# Substitutions in a nanobody directed at an RNA-binding protein

The target, an RNA-binding protein or possibly one domain of it: MSLSQAQKKAFRSIGHYLNPVVTVSENGVSDNLLAELGRALNDHELIKVKLALPERDDRTAMLEELINDSQAELVQSIGKTALLYRPNPKGNPKLSNIKRFENHHGRR

The starting binder, a nanobody (VHH): QVQLVESGGGLVQPGGSLRLSCAASGFTFEEYNMNWVRQPPGKGLEWVSGISWLLGLATYADSVEGRFTIIRDNDKKMVYLQMTSLKTEDTAVYYCAKDKEPGFGIREDPKYLQSEGQGTQVTVSS

Structure prediction before any mutation:
Amino acid sequence: MSLSQAQKKAFRSIGHYLNPVVTVSENGVSDNLLAELGRALNDHELIKVKLALPERDDRTAMLEELINDSQAELVQSIGKTALLYRPNPKGNPKLSNIKRFENHHGRR
Amino acid sequence: QVQLVESGGGLVQPGGSLRLSCAASGFTFEEYNMNWVRQPPGKGLEWVSGISWLLGLATYADSVEGRFTIIRDNDKKMVYLQMTSLKTEDTAVYYCAKDKEPGFGIREDPKYLQSEGQGTQVTVSS
Repeated sequence: MSLSQAQKKAFRSIGHYLNPVVTVSENGVSDNLLAELGRALNDHELIKVKLALPERDDRTAMLEELINDSQAELVQSIGKTALLYRPNPKGNPKLSNIKRFENHHGRR
Repeated sequence: QVQLVESGGGLVQPGGSLRLSCAASGFTFEEYNMNWVRQPPGKGLEWVSGISWLLGLATYADSVEGRFTIIRDNDKKMVYLQMTSLKTEDTAVYYCAKDKEPGFGIREDPKYLQSEGQGTQVTVSS
């Protein structure tokens, strides 16, 4: 499934207010890091990650690895941060950075 | 410019089924939440159901949940309302509506919604 450009624009607006929940450093991608990334995606669906690597080429390569391993879609990459999206229909909507805002508008 | 054309209404007995259709044009359909509202005889508009553009999530008024299903088809610019187990209380003119303002989440108050069509009459009577 692929997000439309309009969906990506909306997700970037939401993502502007998110803090990074996963940081990748020069120590690289461990099994523990991938488990943490997977849990964050399962819970929140849209997350911000920080790529604490000084070189742009290293950040690009690392981001590609994270996307391939998590099967998340890249929404935005700016500087040392990236927004990743992976939907979880069976997740708790109150934890989702997308669904909780959709459930808030128009509700009593 | 905005056009919403409802169809599929009719006379049915209690317990019957109908499927309403809404053809949309004149706006970027896939970027708007879409809704059904209805006006029972002698009453104001009430929100029935909505479907979000962002995630395609459907929501329903308590009175119709479990009986009605809202569906959108972005390729055809269509919204449907599949109604089953119809009751006499469902008698109304049904309108298709889009949100007046862009945003996230379904707005359940008709004052935030824009309907442009003539509506389609649904009459549930024995």

The site was largely helical and joined two distant stretches of the target sequence. In the starting complex, binder Trp53 and Leu54, in the second complementarity-determining region (CDR2), covered a patch made of target Ala6, Gln7, Ala10 and Phe11. Their neighbours in the loop met target Ile98, Lys99 and Glu102, while binder Phe104 and Glu108 added contacts from CDR3.

All structures and binding changes described here were computed by a model, not measured. Residues are numbered sequentially along each chain, without an antibody numbering scheme. Each variant was built on and compared with the template, meaning the best design up to that point.

## 1. Asn33Ser/Ile106Ala

Binder Asn33 had no consistent contact with the target, and Ile106 only grazed target Glu102, Gly106 and Arg107. Shrinking both put the variant behind in the prediction, and the starting design remained the template. The model could not place the variant confidently, which such sparse contacts do not explain.

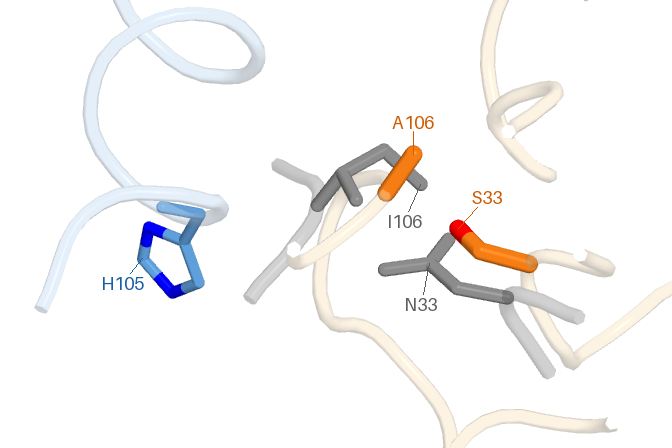
Ile106Ala and Asn33Ser are shown with target His105, with old side chains in gray, new ones in orange and target residues in blue. Throughout, dashed lines are the polar contacts of just the one model drawn; the discussion ignores those that don't recur across predictions.

## 2. Glu108Arg

This substitution reversed the charge of binder Glu108, which lay against target Gly106. Predicted binding was essentially unchanged, so the template was kept. The arginine rested on target His105 instead, and binder Leu57 reached target Lys99, apparently an even exchange.

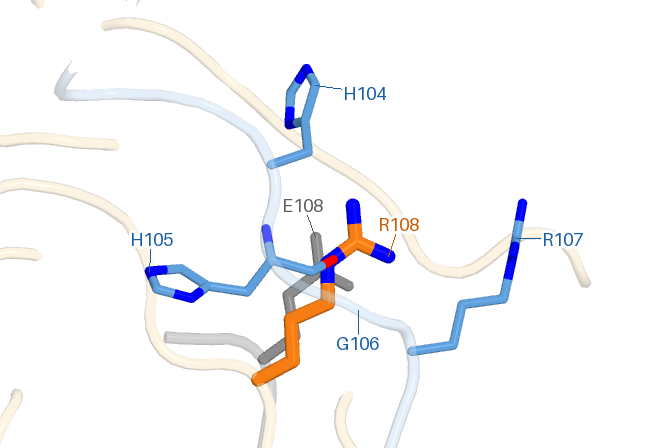
Glu108Arg is shown with target His104, His105, Gly106 and Arg107.

## 3. Leu54Phe/Arg107Phe

Binder Leu54 touched target Gln7, Phe11 and Glu102, and its backbone hydrogen-bonded to Gln7. Binder Arg107 had no regular partner. The predicted effect of two phenylalanines was negative, and neither was kept. No reliable binding geometry emerged. A rigid ring may have crowded the space at position 54, although either substitution could have been responsible.

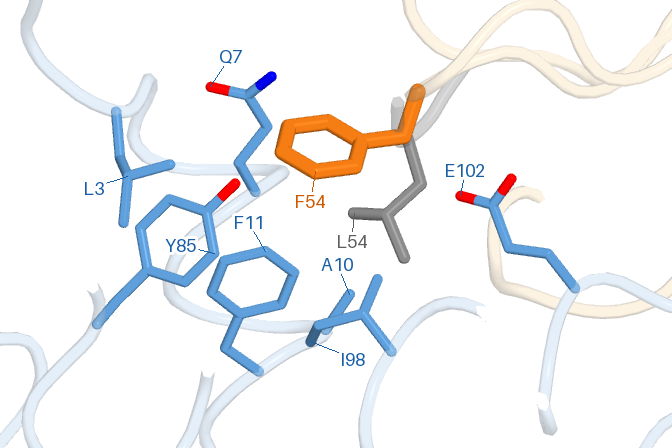
Leu54Phe appears among target Gln7, Ala10, Phe11, Ile98 and Glu102.

## 4. Leu57Thr/Gly103Asn

Binder Leu57 laid a nonpolar side chain against target Glu102, while Gly103 made no lasting contact. The variant came out ahead in the prediction and became the template.

Thr57 hydrogen-bonded to target Glu102, and Asn103 to the backbone of target His105. Elsewhere, the backbone of binder Leu55 bonded to Glu102, binder Phe104 met His105, and binder Ile106 formed a backbone-to-backbone hydrogen bond with target Arg107. Binder Glu108 left target Gly106. A hydroxyl plausibly suited the target's carboxylate better than leucine had, but the two substitutions were not tested separately.

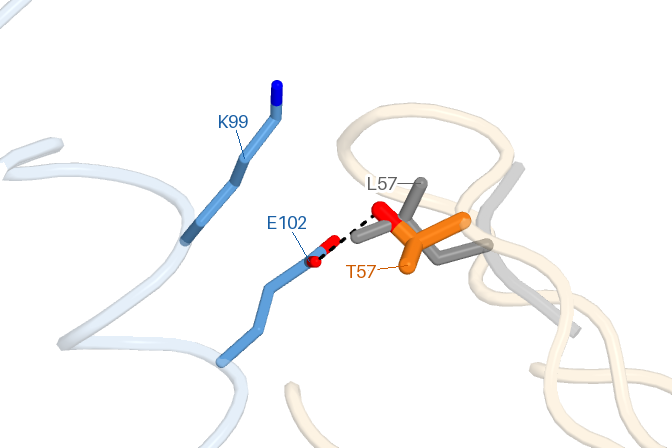
Leu57Thr is drawn beside target Lys99 and Glu102.

## 5. Phe104Met

A flexible methionine replaced binder Phe104, whose ring sat against target Ala10, Phe101 and His105. By the model, this variant was far less likely to bind, and it was dropped. It had no dependable placement on the target. Methionine is also hydrophobic, so the flat shape of the ring probably mattered.

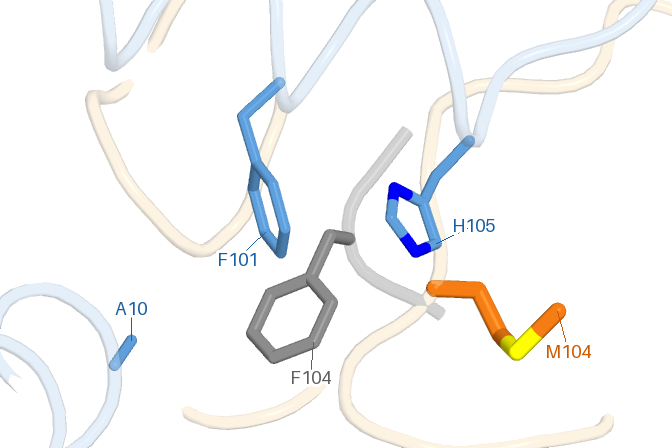
Phe104Met is overlaid on the template's pose, with target Ala10, Phe101 and His105.

## 6. Leu54Asn/Thr57Lys

Binder Leu54 contacted target Gln7 and Phe11, and Thr57 donated a hydrogen bond to target Glu102. Changing them to asparagine and lysine had a strongly negative predicted effect, so the template stood. The modelled complex was uncertain. Losing nonpolar surface at 54, the short hydroxyl side chain at 57, or both may have outweighed any attraction between lysine and Glu102.

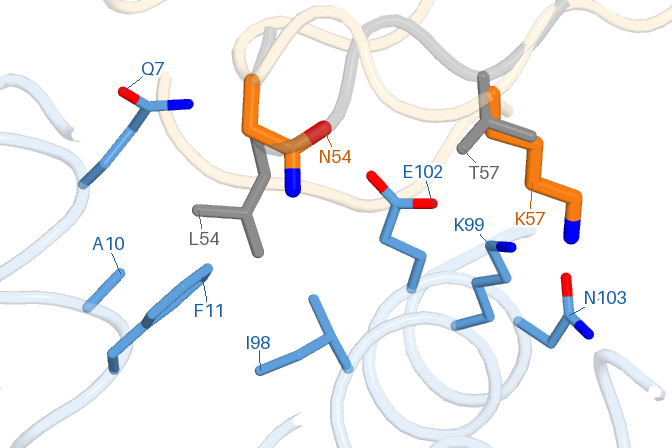
Leu54Asn and Thr57Lys are overlaid on the template's pose, with target Gln7, Phe11, Lys99 and Glu102.

## 7. Ser52Gly

Binder Ser52 also hydrogen-bonded to target Glu102, and glycine removed its side chain. The variant fell far behind in the prediction, and serine stayed. The model found no convincing arrangement for the pair. The lost hydrogen bond is the simplest explanation, though glycine could also have loosened CDR2.

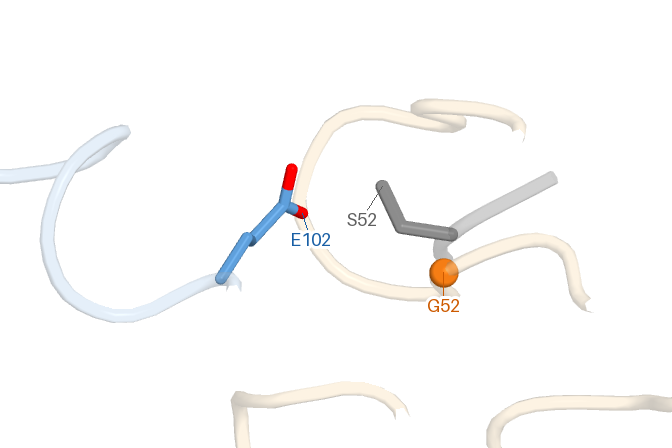
Ser52Gly is shown next to target Glu102.

## 8. Phe104His

Histidine offered a different ring where binder Phe104 met target Ala10, Phe101 and His105. The predicted effect was large and negative, and the template was unchanged. With no trustworthy structure to inspect, one can only infer that a smaller, more polar ring was a poor match for this patch, despite being aromatic.

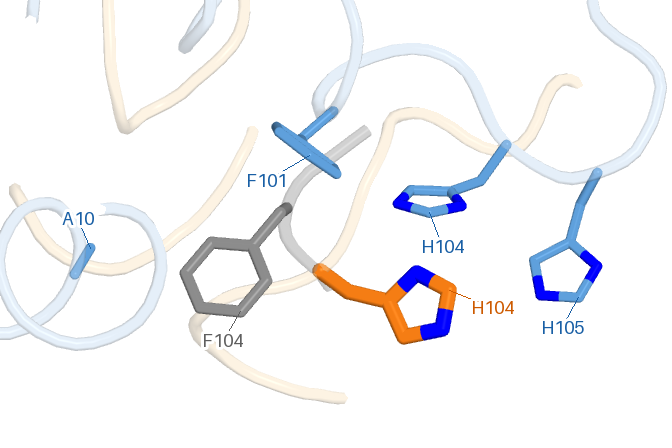
Phe104His appears with target Ala10, Phe101, His104 and His105.

## 9. Phe104Leu/Tyr112Gln

Binder Phe104, on the same patch, was changed along with Tyr112, which just brushed target Arg107. The model judged the variant less likely to bind, and it was set aside.

The binder shifted, and neither new residue held a contact. Its Trp53 gained target Ala10, but CDR3 lost the hydrogen bonds to target His105 and Arg107 and a contact with target Arg108. Branched leucine may have failed to seat the loop as the ring had, although Tyr112Gln could have contributed.

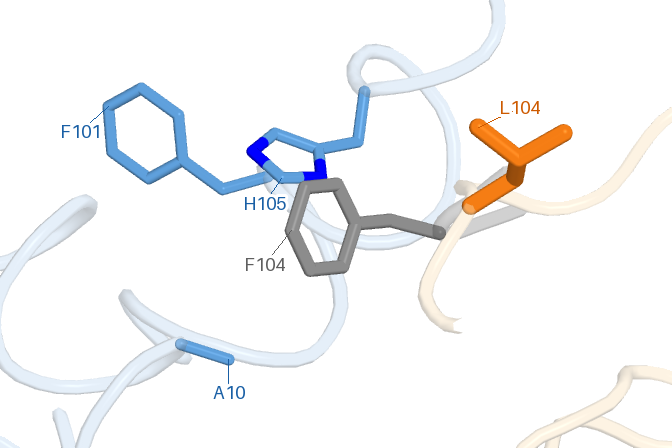
Phe104Leu is drawn with target Ala10, Phe101 and His105.

## 10. Trp53Tyr/Phe104Glu

Two binder aromatics were replaced: Trp53, which lay on target Ala6 and Gln7, and Phe104, on target Ala10, Phe101 and His105. This pair came out far behind in the prediction and was not retained. Its position on the target was unresolved. A carboxylate on a largely nonpolar patch was probably costly, and the separate effect of Trp53Tyr remained unknown.

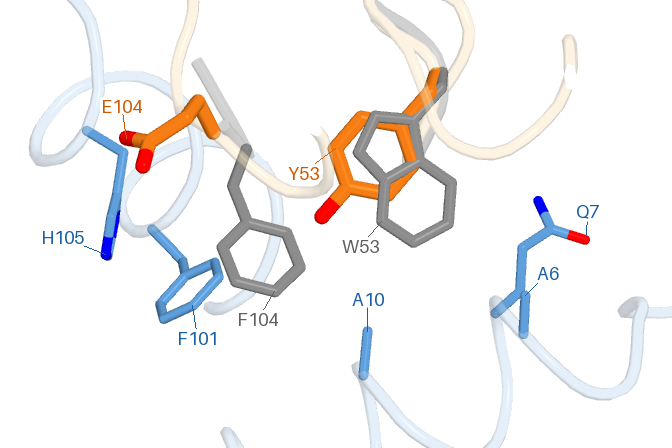
Phe104Glu and Trp53Tyr are overlaid on the template's pose, with target Ala6, Gln7, Ala10, Phe101 and His105.

## 11. Asn103Ser/Phe104Tyr

Binder Asn103 bonded to the backbone of target His105, while Phe104 touched that residue, Ala10 and Phe101. With serine and tyrosine in their places, the binder was more likely to bind, by the model, and both were carried forward.

Tyr104 kept the same partners, whereas Ser103 gave up the hydrogen bond and only skimmed His105. Tyrosine retains the six-membered ring, which probably preserved the fit. The contacts do not explain the gain, and neither substitution can take the credit alone.

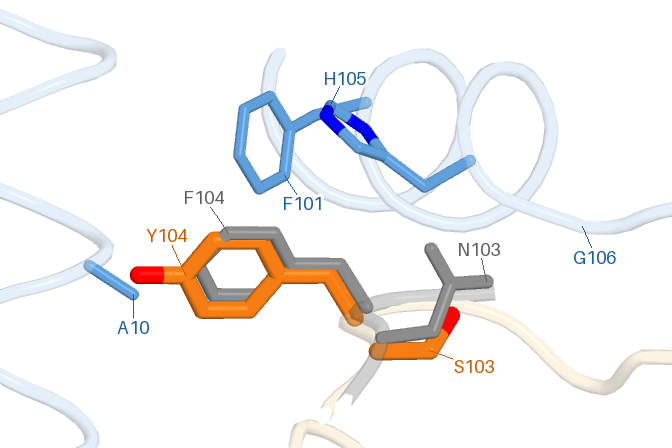
Phe104Tyr and Asn103Ser are shown with target Ala10, Phe101, His105 and Gly106.

## 12. Leu55Glu

Binder Leu55 lay among target Phe11, Ile98, Lys99 and Glu102, with a backbone hydrogen bond to the last. The predicted effect of glutamate was positive, making this variant the template.

Glu55 still touched target Ile98, and it formed a salt bridge with target Lys99 and a hydrogen bond to target Tyr85. These interactions apparently outweighed repulsion from the nearby target Glu45 and Glu102. Binder Thr57 also gained Lys99, and binder Leu54 traded packing against Gln7 for Glu102. A position occupied by leucine can thus have useful polar partners within reach.

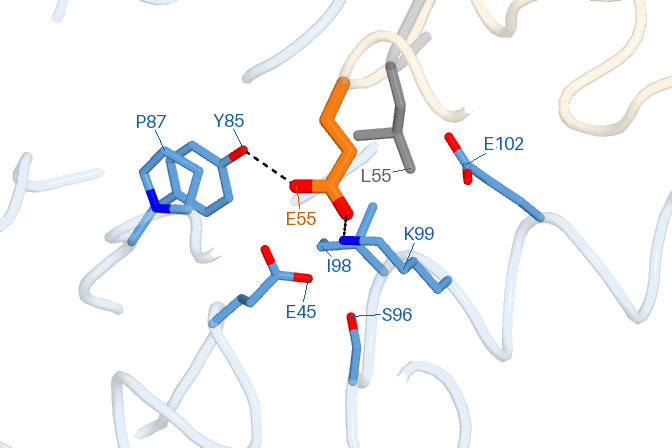
Leu55Glu appears among target Glu45, Tyr85, Ile98, Lys99 and Glu102.

## 13. Tyr104Asn

A short amide replaced the ring of binder Tyr104, which covered target Ala10, Phe101 and His105. The prediction put this variant far behind, and tyrosine was retained.

The binder moved, leaving Asn104 in only marginal contact with target Glu102. CDR2 picked up some packing, but binder Leu54 lost target Phe101 and Glu102, and binder Ile106 lost its backbone bond to target Arg107. Asparagine was probably too small and polar to span the patch.

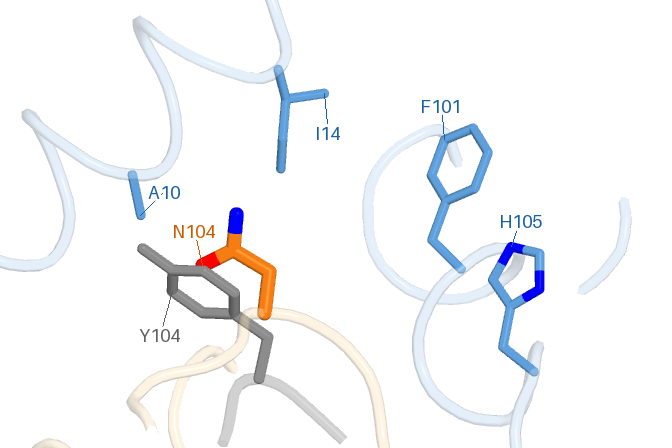
Tyr104Asn is shown with target Ala10, Ile14, Phe101 and His105.

## 14. Thr57Met/Glu108Val

Binder Thr57 touched target Lys99 and bonded to Glu102. Binder Glu108 by now lay along target Arg107 and Arg108, with a backbone-to-backbone hydrogen bond to the first and a salt bridge to the second. Making both positions nonpolar left the variant much less likely to bind, by the model, and it was discarded. No clear complex was obtained. Neither new side chain could reproduce the old polar interactions, so either loss may have mattered.

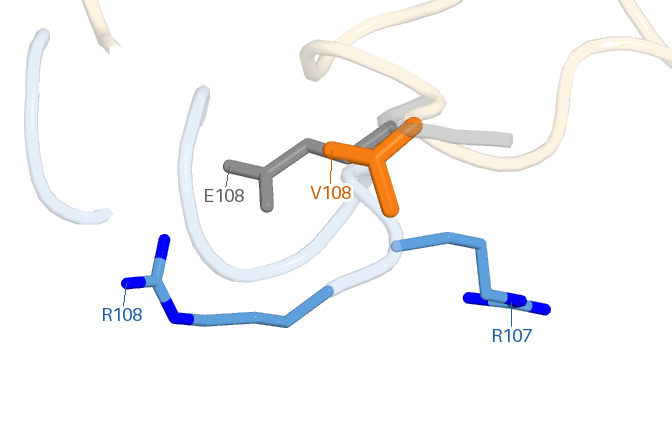
Glu108Val is overlaid on the template's pose, with target Arg107 and Arg108.

## 15. Ser52Arg/Thr57Asp

Charged residues replaced binder Ser52 and Thr57, both hydrogen-bond partners of target Glu102. The predicted effect was strongly negative, and the template kept its hydroxyls. The model did not settle on a binding mode. Arginine may have been too bulky at 52, and aspartate at 57 may have repelled the target's carboxylate.

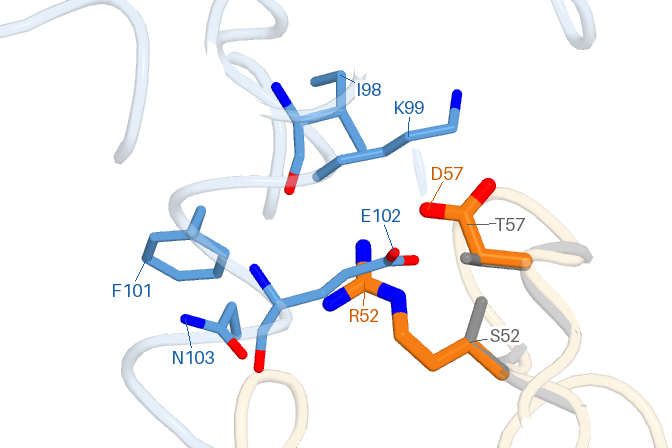
Ser52Arg and Thr57Asp are overlaid on the template's pose, with target Ile98, Lys99, Phe101 and Glu102.

## 16. Tyr104Lys

Lysine put a flexible, charged chain where binder Tyr104 met target Ala10, Phe101 and His105. It came out far behind in the prediction and was not adopted.

Lys104 found no stable partner. Binder Thr57 lost target Lys99 and Glu102, and binder Ile106 lost its bond to target Arg107, although Trp53 and Glu55 gained packing on target Ala10 and Tyr85, respectively. The ring therefore seemed to support contacts beyond its own.

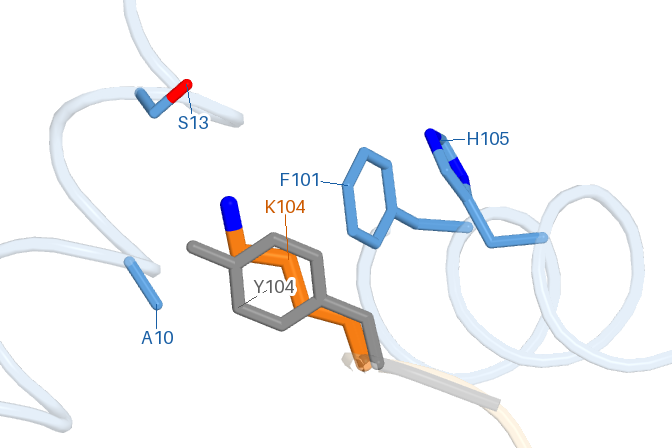
Tyr104Lys is drawn with target Ala10, Ser13, Phe101 and His105.

## 17. Arg107Trp

Binder Arg107 rested against the target's own Arg107. Tryptophan here made binding far less likely in the model, so arginine stayed. The indole lay on target His104 in a shifted complex. Binder Glu108 lost its backbone bond to target Arg107 and its packing on Arg108, and binder Thr57 left target Lys99. Accommodating the large ring may have pulled CDR3 out of alignment with the target's tail.

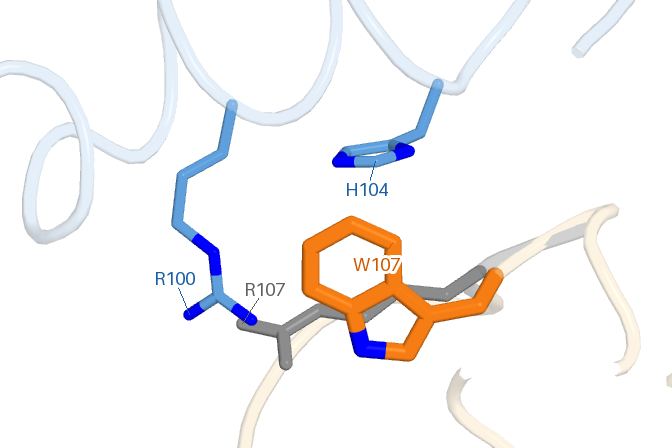
Arg107Trp is shown with target Arg100 and His104, with the template overlaid on the variant's pose.

## 18. Glu55Tyr/Glu108Trp

Aromatics replaced binder Glu55 and Glu108, which formed salt bridges with target Lys99 and Arg108, respectively. The variant trailed in the prediction, and both glutamates were kept.

Tyr55 hydrogen-bonded to target Glu45, touched Pro87, Ile98 and Lys99, and bonded through its backbone to Glu102. Trp108 retained only packing on target Arg107. Binder Leu54 gained contacts, while Thr57 lost target Lys99. The added packing probably did not repay the missing salt bridges, though the cost cannot be assigned to one position.

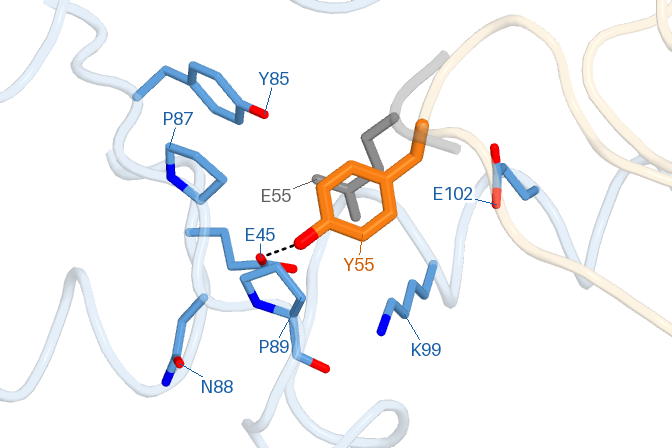
Glu55Tyr appears among target Glu45, Tyr85, Pro87, Lys99 and Glu102.

## 19. Thr57Arg/Gly105Pro

Binder Thr57 engaged target Lys99 and Glu102, while Gly105 lightly touched target Glu102, His105 and Gly106. Arginine and proline together had a large negative predicted effect, leaving the template in place. The variant could not be positioned reliably. Arginine may have been too long to replace the threonine's hydrogen bond, or proline may have distorted the backbone beside binder Tyr104.

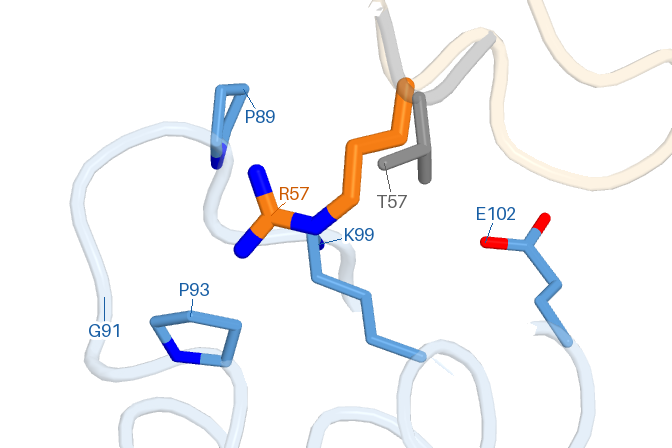
Thr57Arg is overlaid on the template's pose, with target Pro89, Gly91, Pro93, Lys99 and Glu102.

## The resulting design and what the target wants

Variant 12 ranked best overall: QVQLVESGGGLVQPGGSLRLSCAASGFTFEEYNMNWVRQPPGKGLEWVSGISWLEGTATYADSVEGRFTIIRDNDKKMVYLQMTSLKTEDTAVYYCAKDKEPSYGIREDPKYLQSEGQGTQVTVSS

It differed from the start by Leu55Glu/Leu57Thr/Gly103Ser/Phe104Tyr and came out far ahead of it in the prediction, with a confidently modelled interface.

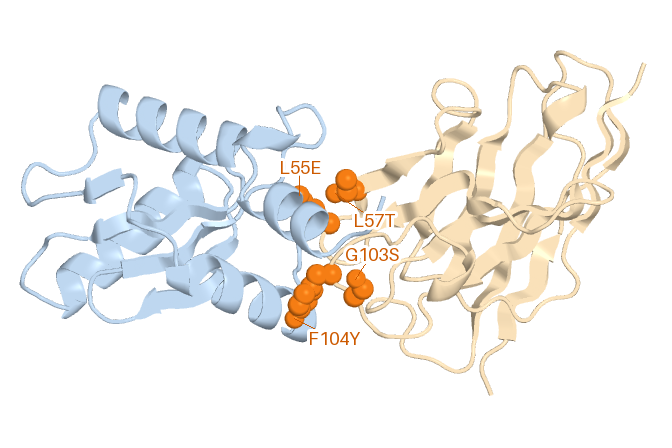
The whole final complex is shown with the target in pale blue, the binder in pale orange and side chains that differ from the start as orange spheres.

The predictions favored a six-membered aromatic ring, tyrosine or phenylalanine, at binder position 104, against target Ala10, Phe101 and His105. Methionine, histidine, asparagine and lysine each fell far behind there. Leucine and glutamate also lost ground, though only in paired substitutions.

In CDR2, the model favored small hydroxyl side chains, Ser52 and Thr57, directed at target Glu102. The evidence was direct for Ser52, whereas position 57 was always changed with another. Glutamate was preferred to leucine at binder position 55, where it reached target Lys99 and Tyr85. Binder Trp53 and Leu54 supplied nonpolar packing on the helices, and no variant that replaced either came out ahead.

Along the target's basic tail, the favored design paired the backbones of binder Ile106 and Glu108 with target Arg107 and offered a carboxylate to target Arg108. That charge preference is less certain, since reversing it made little difference in the starting design. Overall, the predictions argued against giving up the six-membered ring at 104, removing the hydroxyls that faced target Glu102, placing tryptophan at binder position 107, or trading the salt bridges for aromatic bulk.